Biochemist: A tyrosine on a strand of our target, a putative Ig domain-containing protein from Flavobacterium, lies against the first helix of a 66-residue minibinder.

The target is: ATNSGGSTTFVVSIEVIDVAPSDLSYPTPNVFTINDAIANLSPTVTGGAILEYGISPALPTGLLFNTTTGIISGTPTVLSAATDYTVTATNSGGSTTFVVSIEVIEVMSIDEIKKPAFVLYPNPFEQVLHIKHNFDYVNYTLYSTDGKLIRKGILEGQQILMPDLPSGMYLLQLESDYSSQLFKIIKGIK

The starting binder is: MTQEEKIEELIREAERLMRIVKRALKENPEEGKEALKAAQKELYQLGRKFGIPKEIVINIIRAVAN

The predicted pose of the binder on its target:
């Protein structure tokens, strides 16, 4: 429009608001091994371009969160129980969240698995003590808690039958070619 | 389930998984190492489900593998 002093114009302000984010998703649950680099965890999301990603609480030490891409990466250096992390994706139209579960565990190397082991169960035992092992030959020696020898022999199979042993605590020594270990065992009432 | 039954199931599952790992290690050492990690993760989770301490699960794996 024009008046006697000149022309008049007006400005129409138009704001363009992105489609709000929705359907944010990550792979979950996740179990990672300490000191191993993870495969990247990448979000999928619907809506307009994301301006910023956030995460709460802070990831375990060694894991990284990219606030631009939402990618979780890195190498965890601490153990962590399974813990929920809330990721927020935000643009001009709004925000959405997703909960991702992350656990960091420790596993044995091949060398650590090769270490000799005995598994004694149940404890307390009643009449039969099971002894899981993979040795060719095992000697056992049973002592009272004051060190008195009660019984000794060769472990035949994967168990020792002791129905007549009085209830109480005992010391059981198990010897193989590769190890000798002393165990506290408890004979139950039955 | 009794503690005895839970431990025996852990042992059976460890035996099954460690046979798979042993085969994989012979065929492809890198694939075998990944199978070993996966087997341990599975056994720790089963032990947790059963309320069996991690140190017992570790010793089950060792007793079965050697």
């Amino acid at each position: 429009a024009t008046n006697s002093g000149g022309s008049t114009t007006f400005v129409v302000s138009i704001e363009v608001i992105d489609v709000a984010p929705s359907d944010l998703s990550y792979p979950t649950p996740n179990v990672f091994t300490i000191n191993d680099a993870i495969a990247n965890l990448s979000p999928t999301v619907t809506g307009g371009a994301i301006l910023e990603y956030g995460i709460s609480p802070a990831l375990p030490t060694g894991l990284l969160f990219n606030t631009t891409t939402g990618i979780i990466s890195g190498t965890p250096t601490v153990l962590s129980a399974a813990t929920d992390y809330t990721v927020t994706a935000t643009n001009s139209g709004g925000s959405t969240t997703f909960v991702v579960s992350i656990e960091v565990i420790e596993v044995m190397s091949i060398d650590e698995i090769k270490k000799p082991a005995f598994v004694l169960y149940p404890n307390p035992f009643e009449q039969v003590l099971h002894i899981k092992h993979n040795f060719d030959y095992v000697n056992y020696t049973l002592y009272s808690t004051d060190g008195k020898l009660i019984r000794k022999g060769i472990l035949e199979g994967q168990q020792i039958l002791m129905p007549d042993l009085p209830s109480g605590m005992y010391l059981l020594q198990l010897e193989s070619d590769y190890s000798s270990q002393l165990f506290k065992i408890i004979k139950g009432i039955k | 389930m009794t503690q005895e039954e839970k431990i025996e199931e852990l042992i059976r599952e460890a035996e099954r998984l460690m046979r798979i790992v042993k085969r994989a290690l012979k065929e492809n050492p890198e694939e075998g190492k990944e199978a070993l990690k996966a087997a341990q993760k599975e056994l720790y989770q089963l032990g947790r489900k059963f309320g069996i301490p991690k140190e017992i699960v570790i010793n089950i794996i060792r007793a079965v593998a050697n």

How should I read the mutants?

Structural biologist: Every structure and binding effect here is computed, not measured. Each mutant is compared with the template, the best design so far. Swaps are in the binder, and the residues they contact belong to the target, as does anything numbered above 66.

Biochemist: What does R62V do?

Structural biologist: Arg62, on helix 3, rests against Met108, Ile113, Lys115 and Ala117 and hydrogen-bonds to the Glu112 backbone. Computed binding goes down sharply. Valine keeps the packing partners but loses that bond, suggesting that arginine's reach and polar tip matter despite the positive Lys115 nearby.

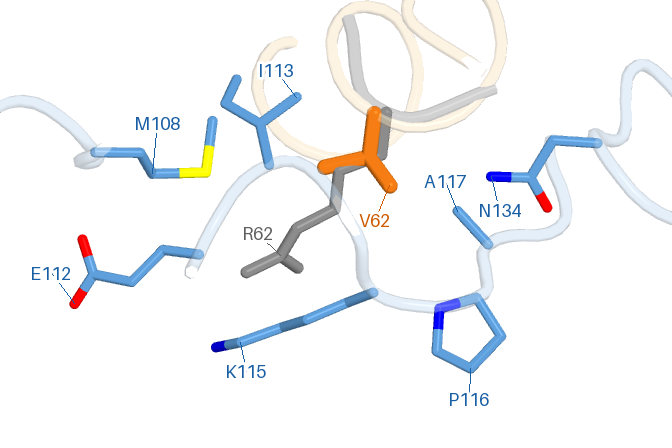
R62V near Glu112 and Ile113, with the old side chain gray, the new one orange and target residues blue. Dashes in these pictures mark polar contacts in a single prediction; the description keeps to bonds found in a majority of the models.

Biochemist: And E4T, on helix 1?

Structural biologist: Glu4 touches Tyr121 and hydrogen-bonds to His130. This mutant ranks higher and becomes the template. Threonine keeps only Tyr121, so the contacts don't explain the gain; perhaps a smaller, uncharged residue sits more comfortably beside the ring.

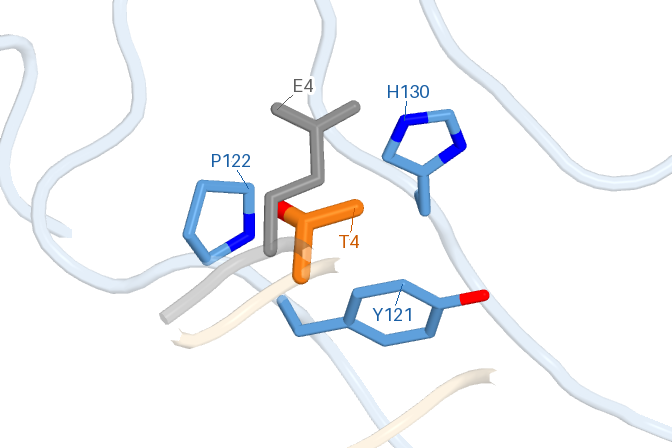
E4T beside target Tyr121, Pro122 and His130.

Biochemist: What about T4A+Q45K+I58L?

Structural biologist: Thr4 meets Tyr121, Gln45 the target's Val31, and Ile58 Met108. The combination ranks far lower. Those contacts persist and Ala4 adds Pro122, but binder Glu8 loses its hydrogen bond to Tyr121. No single swap can be blamed.

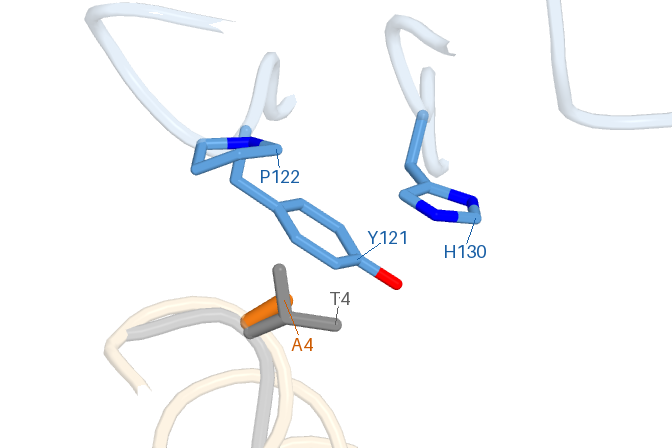
T4A beside target Tyr121 and Pro122.

Biochemist: A63Q, on helix 3?

Structural biologist: Ala63 lies against Lys132. The swap is expected to hurt. Glutamine adds Val119, His133 and a backbone bond to Asn134, while binder Leu36 loses Ile110 and Lys54 its bond to Glu106. Accommodating a long polar side chain may disturb distant contacts.

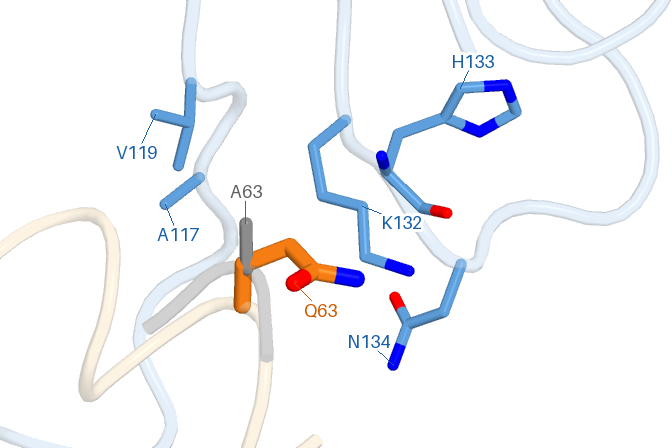
A63Q among target Val119, Lys132 and His133.

Biochemist: How does N66Q fare, at the binder's tail?

Structural biologist: Asn66 hydrogen-bonds to the backbone of Ile113, Lys114 and Lys115, and through its own backbone to Asn134. The ranking hardly moves. Glutamine only grazes Lys114 and Asn134, though binder Arg48 gains the target's Pro29 and Ser101, possibly compensating. Asn66 stays.

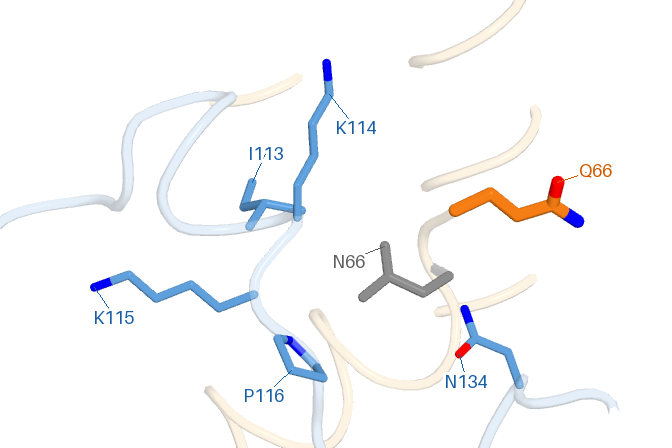
N66Q near target Lys114 and Asn134.

Biochemist: And K41R+R48P+K54N?

Structural biologist: Lys41 skims the target around its Thr33, Arg48 forms a salt bridge with Glu103, and Lys54 bonds to the Glu106 backbone. Computed binding drops steeply, and the binder docks differently. Arg41 and Pro48 find no lasting partner, while Asn54 bonds to Glu103. Proline may distort helix 2, though its effect isn't isolated.

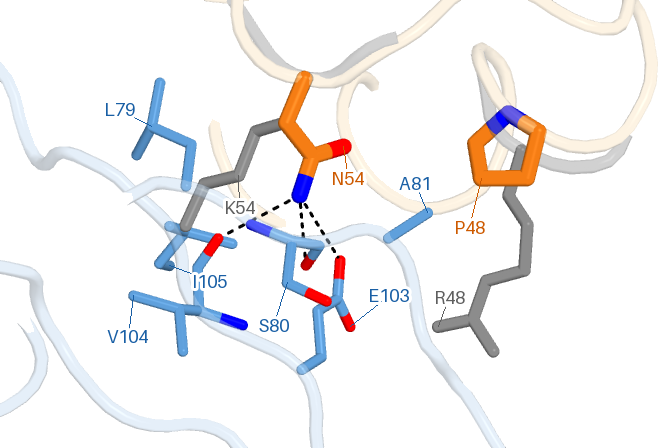
K54N and R48P near target Glu103 and Ile105, with the old binder laid onto the mutant's pose.

Biochemist: What happens with Q3L+T4V+N66W?

Structural biologist: Gln3 touches Pro122 and bonds to the Asn123 backbone, Thr4 meets Tyr121, and Asn66 makes its backbone bonds. The mutant ranks lower. Leu3 disengages, Val4 adds Pro122, and Trp66 spreads over several residues, including Phe135 and Tyr178. The added packing may not repay the lost hydrogen bonds, including Glu8's to Tyr121.

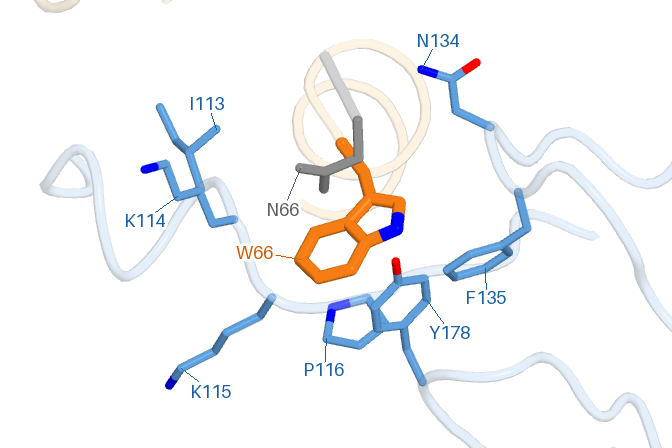
N66W near target Lys114, Pro116, Phe135 and Tyr178.

Biochemist: K33V+Q40K+R62E?

Structural biologist: Lys33 touches Ile110, Gln40 lies on Val107 and Met108 and bonds to the latter's backbone, and Arg62 holds the Glu112 backbone. Together these swaps are expected to hurt badly. No reliable placement emerges, so the new contacts are unknown. Reversing the charge near Glu112 is one plausible cause.

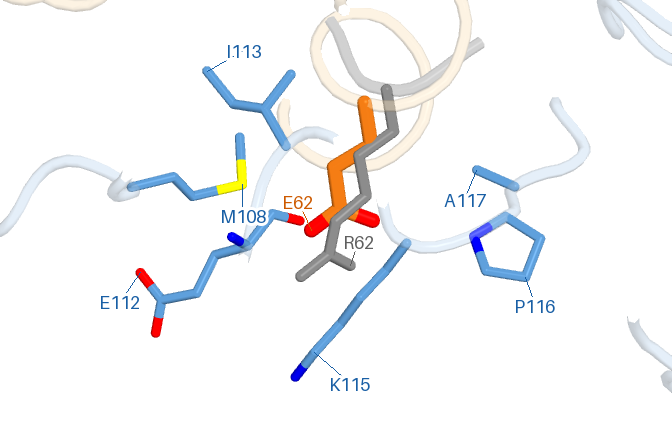
R62E near target Glu112 and Lys115, with the mutant laid onto the template's pose.

Biochemist: What of Q40W+I60L+I61V?

Structural biologist: Gln40 bonds to Met108, Ile60 covers Val119, and Ile61 spans Met108 and Ile113. Computed binding goes down. Leu60 keeps Val119, but Trp40 touches Met108 without the bond, and both Val61 and Arg62 lose Met108. A looser fit around that methionine may be responsible.

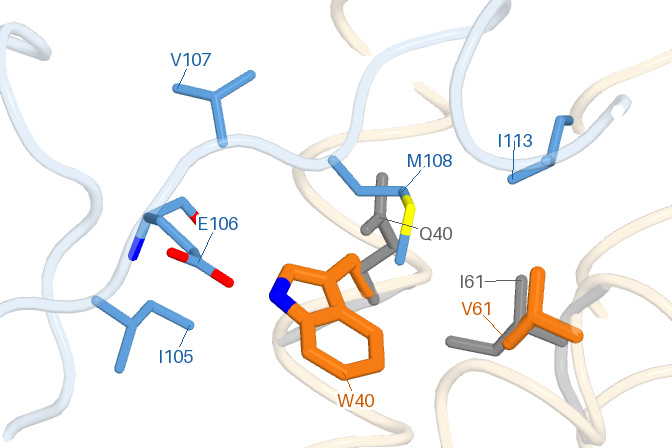
Q40W and I61V around target Val107, Met108 and Ile113.

Biochemist: And T4I+I56Y+I58K?

Structural biologist: Thr4 meets Tyr121, Ile56 brushes Val119, and Ile58 touches Met108. The mutant ranks about level, so the template stands. Ile4 shifts to Pro122, Tyr56 rests on Val119 and bonds to the Leu120 backbone, and Lys58 keeps Met108. The swaps may be neutral or may offset each other.

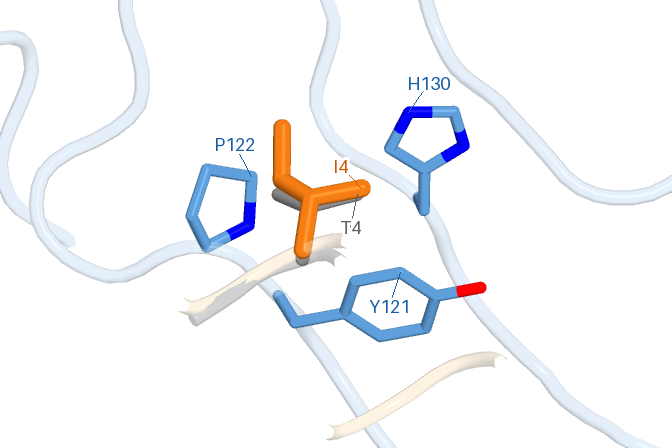
T4I beside target Tyr121 and Pro122.

Biochemist: L36Y, on helix 2?

Structural biologist: Leu36 nestles against Ile110 and Ile113. Tyrosine ranks lower, despite keeping both and adding hydrogen bonds to the Met108 and Ser109 backbone. The contacts don't account for that; burying a bulkier, more polar group may carry a cost.

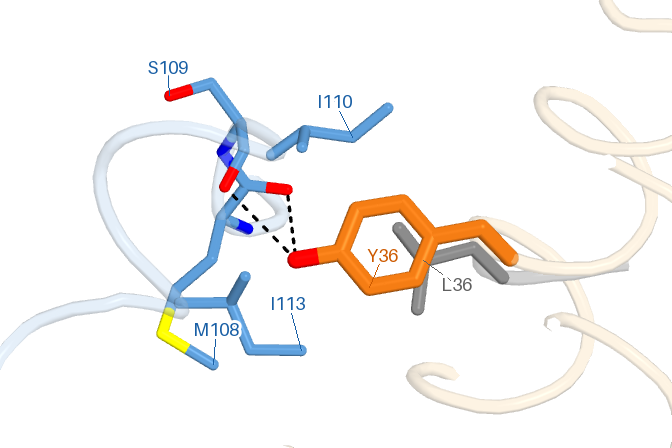
L36Y among target Met108, Ser109, Ile110 and Ile113.

Biochemist: How about Q40E+Q45M+I61Y?

Structural biologist: Gln40 and Ile61 both meet Met108, and Gln45 touches the target's Val31. Computed binding falls a long way. Glu40 and Met45 preserve their contacts, but Tyr61 keeps only Ile113. Arg62 loses Met108 and Lys115 while gaining a salt bridge to Glu112. Disturbed packing around Met108 is again a suspect.

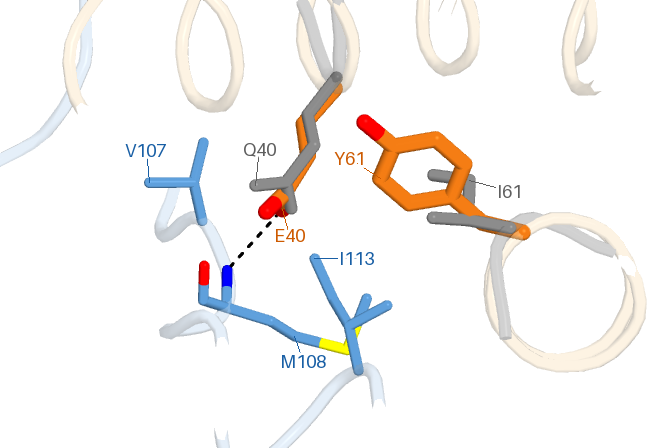
Q40E and I61Y around target Val107, Met108 and Ile113.

Biochemist: And I7L+K41N+K54Q?

Structural biologist: Ile7 leans on Tyr121, Lys41 has only glancing contacts, and Lys54 bonds to Glu106. This ranks much lower, with no trustworthy arrangement of the complex. Altered shape beside Tyr121 or the loss of two positive charges could contribute.

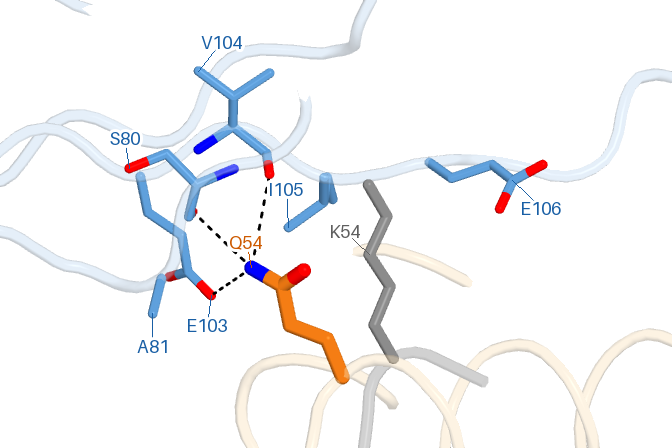
K54Q near target Glu103 and Glu106.

Biochemist: What does Y44F+I58K+A63V do?

Structural biologist: Tyr44 sits on Ile105, Ile58 on Met108, and Ala63 on Lys132. Computed binding goes up, making this the template. All three partners remain, and Val63 adds Ala117, His133 and a backbone bond to Asn134, though a few contacts elsewhere lapse. Valine may fill spare room, and phenylalanine suits the nonpolar Ile105, but the credit belongs to the set.

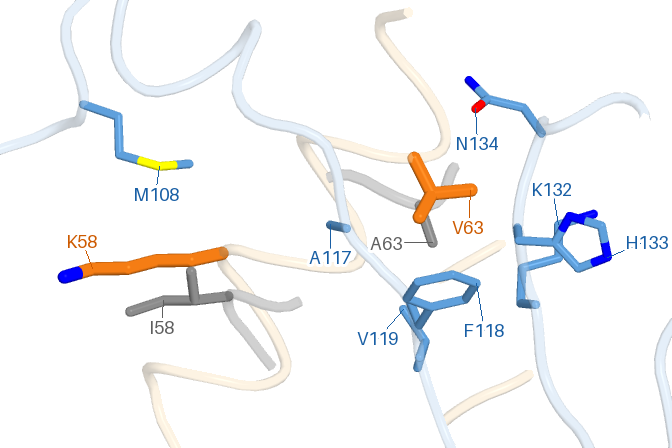
A63V and I58K near target Met108, Ala117, Lys132 and His133.

Biochemist: Q3E?

Structural biologist: Gln3 contacts Pro122 and bonds to the Asn123 backbone. The swap is expected to make little difference and isn't kept. Glutamate retains only Pro122, so that bond looks dispensable.

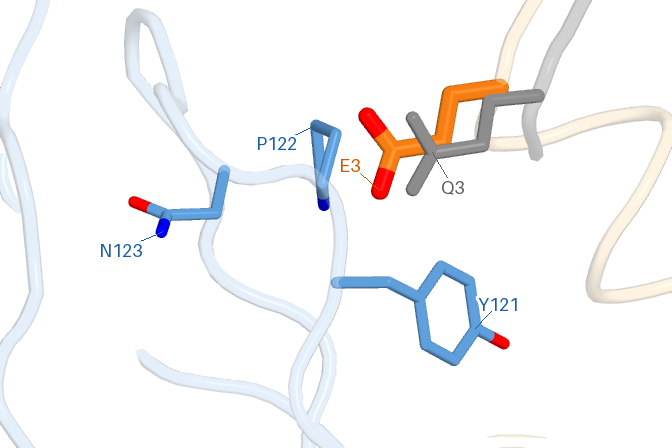
Q3E beside target Pro122 and Asn123.

Biochemist: And V63F?

Structural biologist: Val63 contacts Ala117, Lys132 and His133. Computed binding is essentially unchanged, and valine stays. Phenylalanine trades Ala117 for packing against Val119 and Asn134, while binder Ile11 and Glu15 lose Lys132. The ring's gains and losses may cancel.

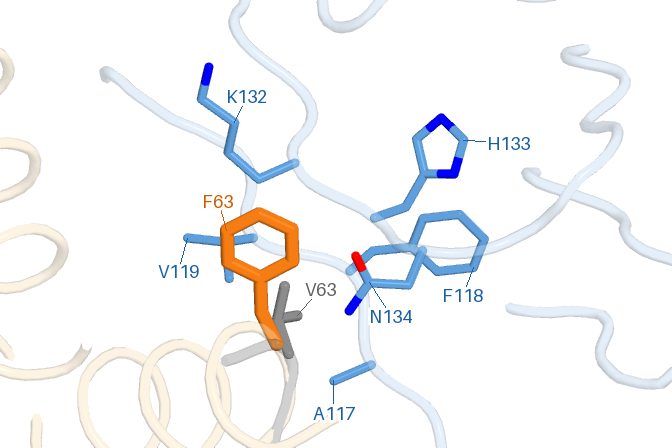
V63F among target Val119, Lys132 and Asn134.

Biochemist: What about K41Y?

Structural biologist: In this template Lys41 rests on the target's Thr33. The mutant ranks about the same and isn't carried forward. Tyrosine lies against the target's Val31 and Phe32 and bonds to the Val31 backbone, apparently an even exchange.

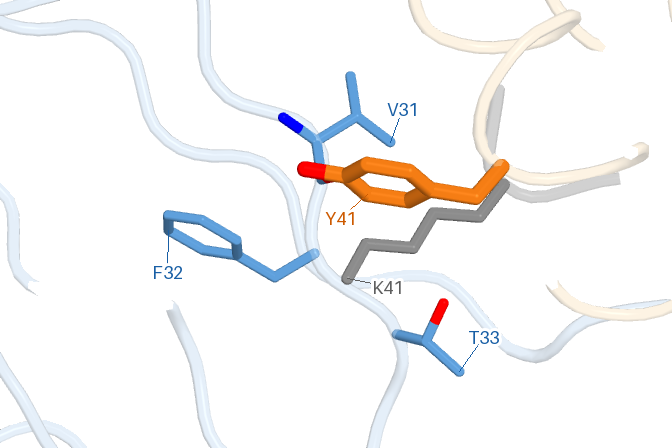
K41Y beside target Val31, Phe32 and Thr33.

Biochemist: And I7G+R62Q+A65G?

Structural biologist: Ile7 meets Tyr121, Arg62 bonds to Glu112, and Ala65 just reaches Ile113. These swaps are expected to hurt greatly. Gln62 keeps the bond and Gly65 remains marginal, but Gly7 leaves Tyr121 and binder Gln3 loses its partners. Lost packing and two helix-loosening glycines are plausible causes.

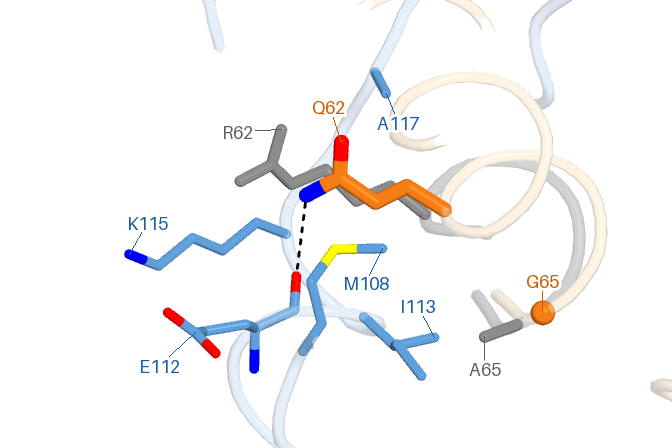
R62Q and A65G near target Glu112, Ile113 and Ala117.

Biochemist: Which design comes out best overall?

Structural biologist: The one carrying E4T+Y44F+I58K+A63V, which ranks higher than the start and has a confidently predicted interface.

Its sequence is: MTQTEKIEELIREAERLMRIVKRALKENPEEGKEALKAAQKELFQLGRKFGIPKEIVKNIIRVVAN

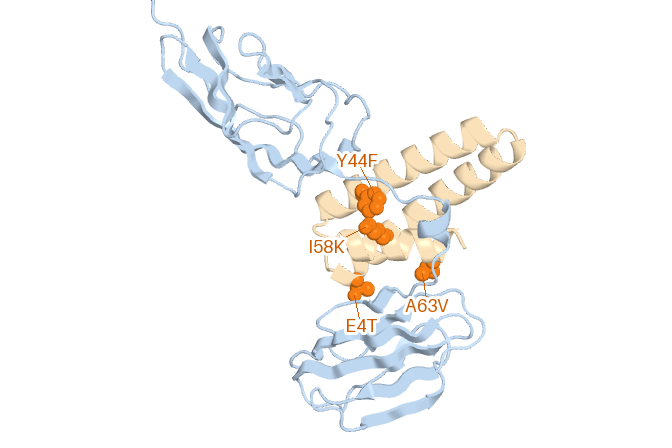
The final complex, with the target pale blue, the binder pale orange and side chains that differ from the start as orange spheres.

Biochemist: So what does this target want from a binder?

Structural biologist: The predictions favor threonine over glutamate at position 4, with Ile7, Glu8 and Ile11 also gathered around the target's Tyr121. Along the target's stretch from Met108 to Ile113, they favor aliphatic Leu36 and the long, hydrogen-bonding Arg62. Combined swaps also point to Gln40 and Ile61 there, and to Phe44 on Ile105 and a nonpolar residue at 63, either valine or phenylalanine. Modelled salt bridges complete the interface: binder Glu15 with Lys132, Lys37 with the target's Asp36, and Arg48 and Lys54 with Glu103.

Positions 3, 41 and 66 each tolerate the single swap tried. The predictions argue against valine at 62, tyrosine at 36 and glutamine at 63, and less certainly against proline or glycine in the helices and bulky aromatics around Met108. Extra contacts alone don't ensure better computed binding.